Client: The target is Cx9C motif-containing protein 4, mitochondrial, from Hypocreomycetidae, or possibly one domain of it.

Target sequence: MDWRKGQKEDLKVNPPCHPRAFELTDCLTKNGYKEEKCQSVILSLYECCEAFYRSNGESAVSASCPKPDLLRLKLMRLREESCEPASTN

Starting binder: PFFSKEEKVFLALVALAVRQARSKSELRLVRRNAYEIDGPVLERARRNLDKSDLPPEVKRALRIVFQ

In silico complex, binder last:
């Protein structure tokens, strides 16, 4: 899946992905720091961070992004816990 | 004058990671992660936390980091 000009612009700013991070802090402020109201924005940031590390290597640093090990943990949890398993009662 | 807009964004992200953490070992990882990214901003936050205009939720989370 190809992300377009918007994601490339996010990678070029200093620090990389900062516009996504700024949107997230704005969302948290507007929603009383209730993270569940901001999960799409959180995911958008973490996807930008994945693209950042893919383009620049896992030794790169951005103040807007968790380190790769923590990023992977957070993404795994977001995808598993924000989307309840399809289970039968 | 304690923090720029960009520094506040960084600190809010650290606070979010603290709130998401589910164990003490994860909190240690969050703390280490944050200091590796921008230790000087974290140290300034540690010194000035109570005087700053950071949101209360951010302050609570950062106090956990500074323990």
């Amino acid at each position: 899946m190809d992300w377009r000009k918007g994601q490339k612009e996010d990678l070029k700013v200093n620090p990389p992905c900062h516009p996504r991070a700024f949107e997230l802090t704005d969302c948290l402020t507007k929603n009383g720091y209730k993270e569940e109201k901001c999960q799409s924005v959180i995911l958008s940031l973490y996807e930008c961070c994945e693209a950042f590390y893919r383009s620049n290597g896992e030794s790169a640093v951005s103040a807007s992004c968790p380190k790769p090990d923590l990023l992977r943990l957070k993404l795994m949890r977001l995808r598993e816990e924000s989307c309840e398993p399809a289970s039968t009662n | 004058p304690f923090f720029s807009k960009e520094e506040k964004v960084f600190l809010a992200l650290v606070a979010l990671a603290v709130r998401q953490a589910r164990s003490k070992s994860e909190l240690r990882l969050v703390r280490r992660n944050a200091y590796e990214i921008d230790g000087p901003v974290l140290e300034r936050a540690r010194r000035n936390l109570d005087k700053s205009d950071l949101p209360p939720e951010v302050k609570r989370a950062l106090r956990i980091v500074f323990q």

How does the binder sit?

Consultant: Every structure and outcome here is computed, not measured. The binder's first helix runs from target H18 and F22, past T25 and I42, to Y46. Its second helix lies against target K67, L70 and R77, and its fourth touches target Y33.

Client: The first trial is F10L+L16R. Binder F10 touches target A63, and L16 meets target E35 and I42.

Consultant: The pair is predicted to impair binding severely, leaving no reliable placement. Arginine may be a poor neighbor for hydrophobic target I42, though neither change is tested alone.

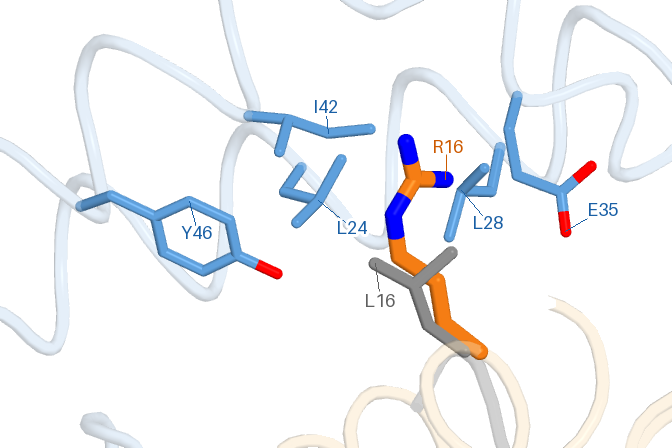
L16R overlaid on the earlier pose near target E35 and I42, with the old side chain gray, the new one orange and target residues blue. Each close-up shows one of several predicted models, with close polar atoms joined by dashes; the text goes by what most predictions agree on, which may be fewer bonds.

Client: What about F10I+R19Q+E26D? Besides F10's contact, binder R19 hydrogen-bonds to the target's Y33 backbone and pairs with its E35. Binder E26 touches target L73 and forms a salt bridge with R77.

Consultant: Predicted binding is about the same, so the start remains the current lead. Isoleucine still reaches target A63, glutamine keeps the backbone bond and aspartate keeps its salt bridge. These may offset losing the links to E35 and L73.

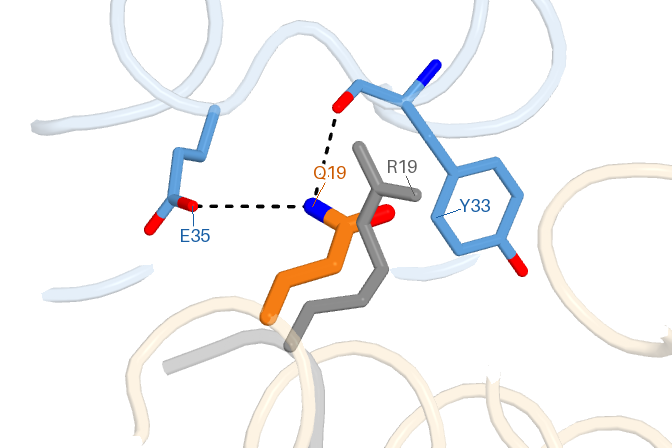
R19Q with target Y33 and E35.

Client: And V9L+R22Y? Binder V9 nestles against target A21, F22 and T25. R22, in a loop, pairs with target E81 beside the like-charged R77.

Consultant: That is far inferior by the score, with no dependable pose. Leucine may crowd valine's site, and tyrosine cannot form a salt bridge.

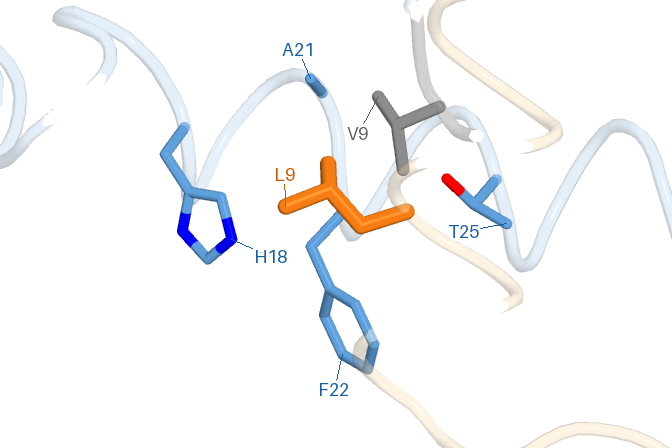
V9L with target H18, A21, F22 and T25.

Client: Next is Q20Y+I37N. Binder Q20 hydrogen-bonds to target Y46 and K74, while I37 rests against target A63 and K67.

Consultant: This variant is predicted to bind worse. Tyrosine bonds instead to the target backbone at Y33 and E35, and asparagine to the backbone at C65. Binder F10 also leaves target A63. The new bonds apparently fail to repay the losses.

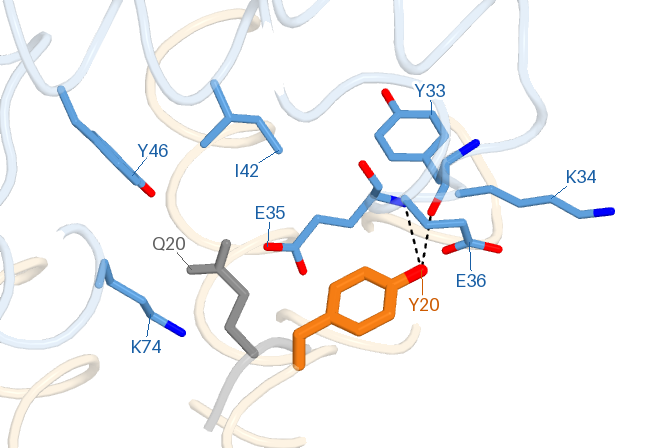
Q20Y with target Y33, E35, Y46 and K74.

Client: How does L16I+E26P fare? Binder L16 contacts target E35 and I42, and E26 contacts target L73 and R77.

Consultant: The predicted effect is strongly negative, and the binder's position becomes uncertain. Proline removes the charge and may distort the second helix, while isoleucine branches closer to the backbone and may fit differently.

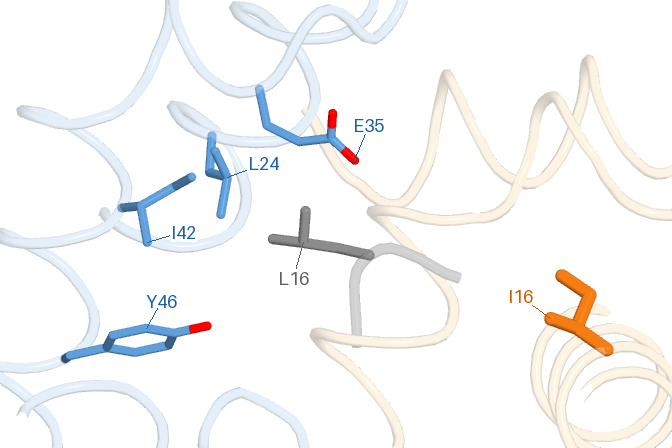
L16I overlaid on the earlier pose near target L24, E35, I42 and Y46.

Client: Consider Q20F+V30W, replacing binder Q20, bonded to target Y46 and K74, and V30, which touches target L70.

Consultant: It is predicted to weaken binding. Both rings reach target K74, and tryptophan keeps L70, but glutamine's side-chain bonds disappear, as does binder R22's salt bridge. Added bulk seems a poor substitute for those polar links.

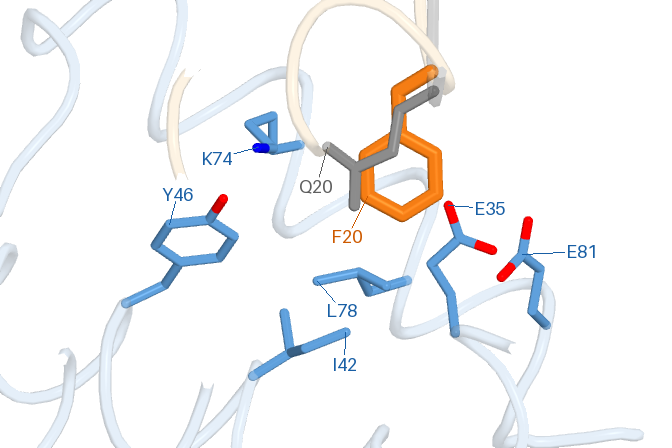
Q20F with target E35, Y46 and K74.

Client: What of E26R+E36D? Binder E26 pairs with target R77, and binder E36 only grazes target K67.

Consultant: The design is predicted to bind much worse, without a trustworthy pose. Placing arginine opposite target R77 probably turns attraction into repulsion.

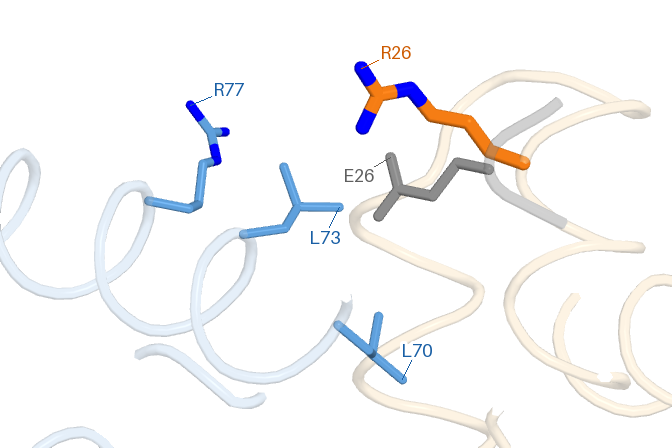
E26R with target L70, L73 and R77.

Client: Then F10M+L13A, where binder F10 meets target A63 and L13 meets target S64?

Consultant: The predicted effect is negative. Methionine only brushes A63, and alanine has no consistent partner, suggesting that the first helix loses useful packing.

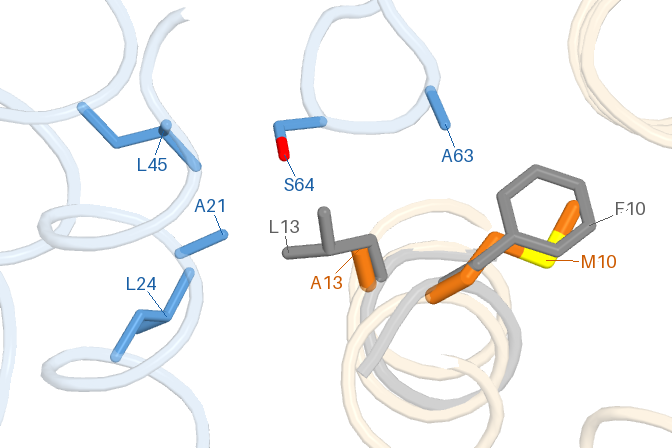
L13A and F10M with target L45, A63 and S64.

Client: Now V9S+A17M+R22F. Binder V9 sits against target A21, F22 and T25, A17 skims target K74, and R22 pairs with target E81.

Consultant: These changes are predicted to weaken binding greatly, and no convincing arrangement emerges. Polar serine may suit valine's largely nonpolar site poorly, but the three effects cannot be separated.

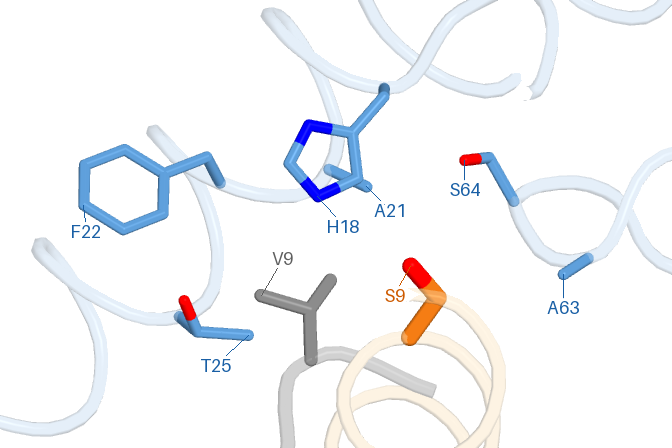
V9S overlaid on the earlier pose near target A21, F22 and T25.

Client: What about V9A+R22K+L29F? Binder V9 and R22 have those same partners, and L29 touches target L70.

Consultant: It is inferior by the score. Alanine retains only target F22, and lysine loses the bridge to target E81. Phenylalanine adds target D69, evidently too little to compensate.

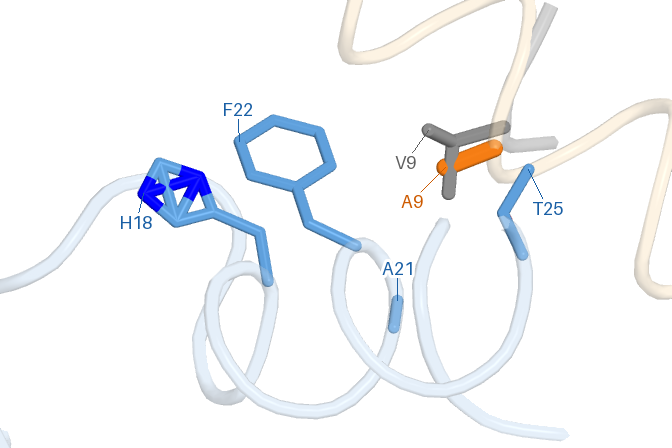
V9A with target A21, F22 and T25.

Client: And A17W+R19Q? Binder A17 scarcely reaches target K74, while R19 links to target Y33 and E35.

Consultant: This is predicted to improve binding and becomes the current lead. Tryptophan hydrogen-bonds to target Y46 and lies against C65, P66, L70 and K74, with a backbone bond to K74 too. Glutamine bonds to both of arginine's partners, although binder V9 loses target T25 and F10 loses A63. The large ring probably fills space alanine leaves empty, but it is not tested alone.

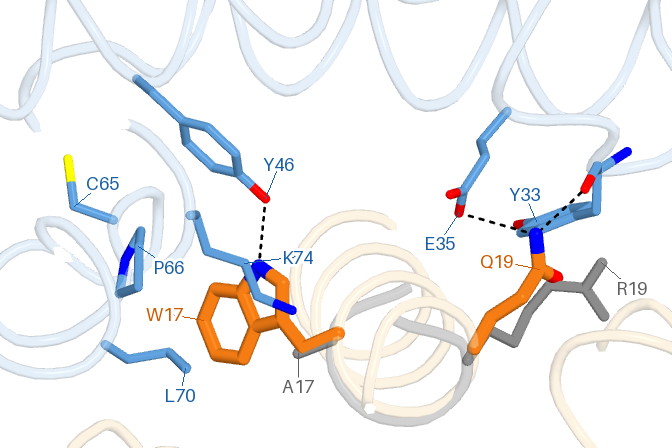
A17W and R19Q with target Y33, E35, Y46, P66, L70 and K74.

Client: Next, A12D+R22W+N33D. Binder A12 touches target T25, and R22 contacts target R77 and E81. Binder N33 now bonds to target D69 and the K67 backbone, and touches L70.

Consultant: The predicted effect is neutral, so the current lead stays. Binder D12 gains a hydrogen bond to target Y33, W22 keeps only R77, and D33 keeps only K67. Gains and losses may cancel, and the bridge to target E81 looks dispensable here.

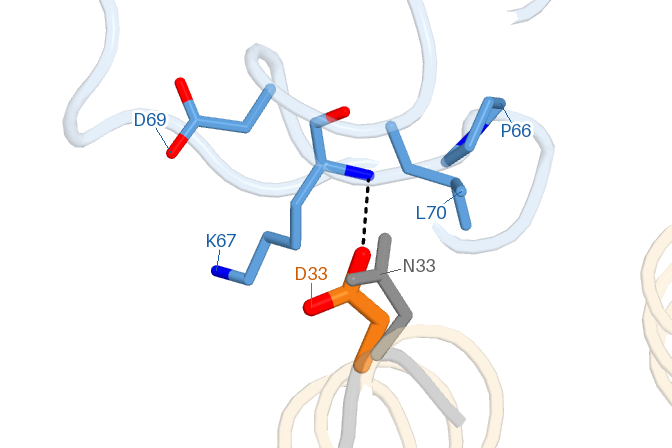
N33D with target K67, D69 and L70.

Client: How about A12K+Q20D? Binder A12 touches target T25, and Q20 bonds to target Y46, K74 and R77.

Consultant: It is superior by the score and takes over as the current lead. Aspartate forms a salt bridge with target K74, despite the like-charged E35 nearby. Lysine keeps T25 and adds a backbone bond to target Y33, which binder A15 and Q19 now also lean against. Both charge pairing and closer packing could contribute.

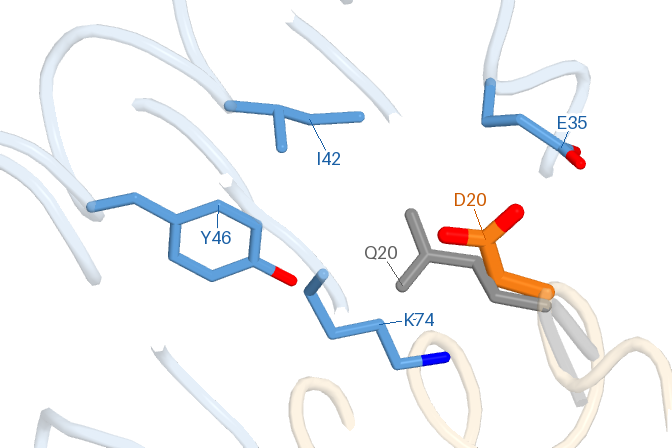
Q20D with target E35, Y46 and K74.

Client: Then K5E+E6K+N33E? Binder K5 touches target F22, E6 now lacks a consistent partner, and N33 contacts target K67, D69 and L70.

Consultant: The trio is predicted to strengthen binding and is carried forward. Binder E5 makes no lasting contact, but K6 bonds to the target's N14 backbone and touches P15 and H18. Binder E33 bonds to the target backbone at K67 and L70, and binder E36 gains a salt bridge with K67. Both helices seem better anchored.

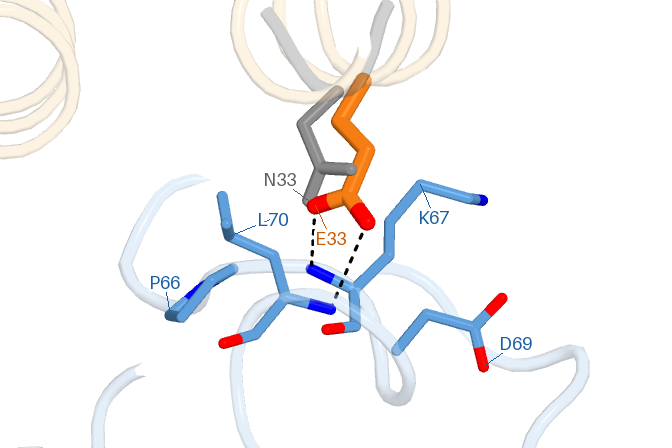
N33E with target K67, D69 and L70.

Client: What about L13Y+D20N+E36Q? Binder L13 touches target T25, L45 and S64. Binder D20 and E36 pair with target K74 and K67, respectively.

Consultant: The result is predicted to bind far worse. Tyrosine adds contacts with target A21 and L24, but both salt bridges vanish, along with backbone bonds from binder K12 and W17. Neutralizing the acids may be costly, or tyrosine's bulk may shift the helix.

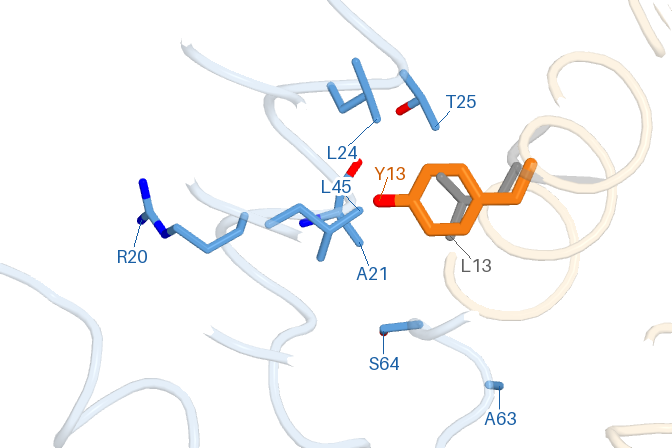
L13Y with target A21, L24, T25, L45 and S64.

Client: And V9L+A15V+R22Y? Binder V9 now meets target H18, A21 and F22, A15 touches target Y33, and R22 pairs with target E81.

Consultant: The predicted effect is sharply negative. Leucine loses H18, valine keeps Y33, and tyrosine hydrogen-bonds to E81. Binder K12 and Q19 lose their bonds to target Y33, and L13 leaves target L45. Since position 22 can accommodate tryptophan, crowding along the first helix seems the likelier cause.

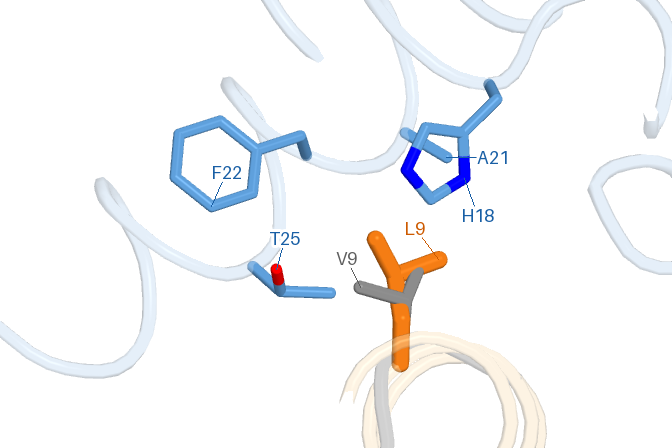
V9L with target H18, A21 and F22.

Client: What does F10M+E33L do? Binder F10 again touches target A63, and E33 bonds to the target backbone at K67 and L70.

Consultant: It is predicted to impair binding substantially. Methionine hardly reaches A63, and leucine merely touches K67. Binder W17 and D20 also lose backbone bonds. Leucine's side chain cannot hydrogen-bond, which may matter, though methionine could share the blame.

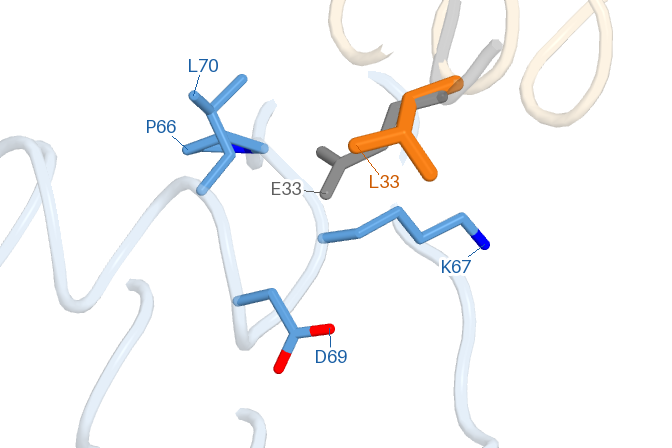
E33L with target K67, D69 and L70.

Client: Which design is best overall?

Consultant: The one carrying K5E+E6K+A12K+A17W+R19Q+Q20D+N33E. It is predicted to bind far better than the start, with a confidently modelled interface.

Final binder: PFFSEKEKVFLKLVALWVQDARSKSELRLVRREAYEIDGPVLERARRNLDKSDLPPEVKRALRIVFQ

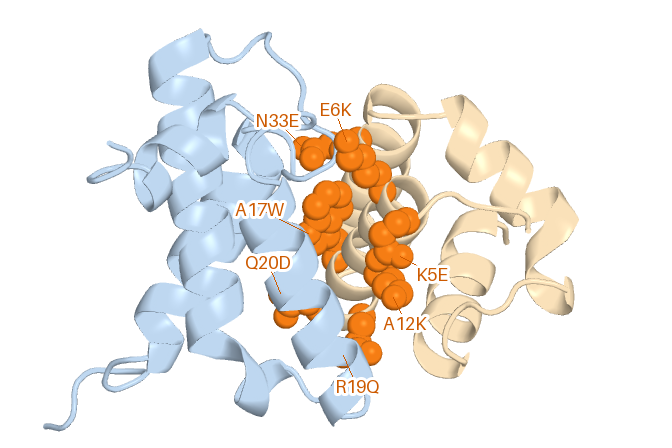
The final complex, with the target pale blue, the binder pale orange and the changed side chains as orange spheres.

Client: So what does this target want?

Consultant: Changes come in groups, so individual preferences are inferences. The predictions favor a hydrophobic face on the binder's first helix: valine at 9, leucines at 13 and 16, and tryptophan at 17, reaching target Y46, P66 and L70. Around it, they favor lysines at 6 and 12, a hydrogen-bonding side chain at 19 for target Y33, and acids at 20, 26, 33 and 36 facing the target's basic K67, K74 and R77.

They disfavor resizing position 9, shrinking or enlarging 13, arginine at 16, aromatic rings at 20, and removing or reversing those acidic charges.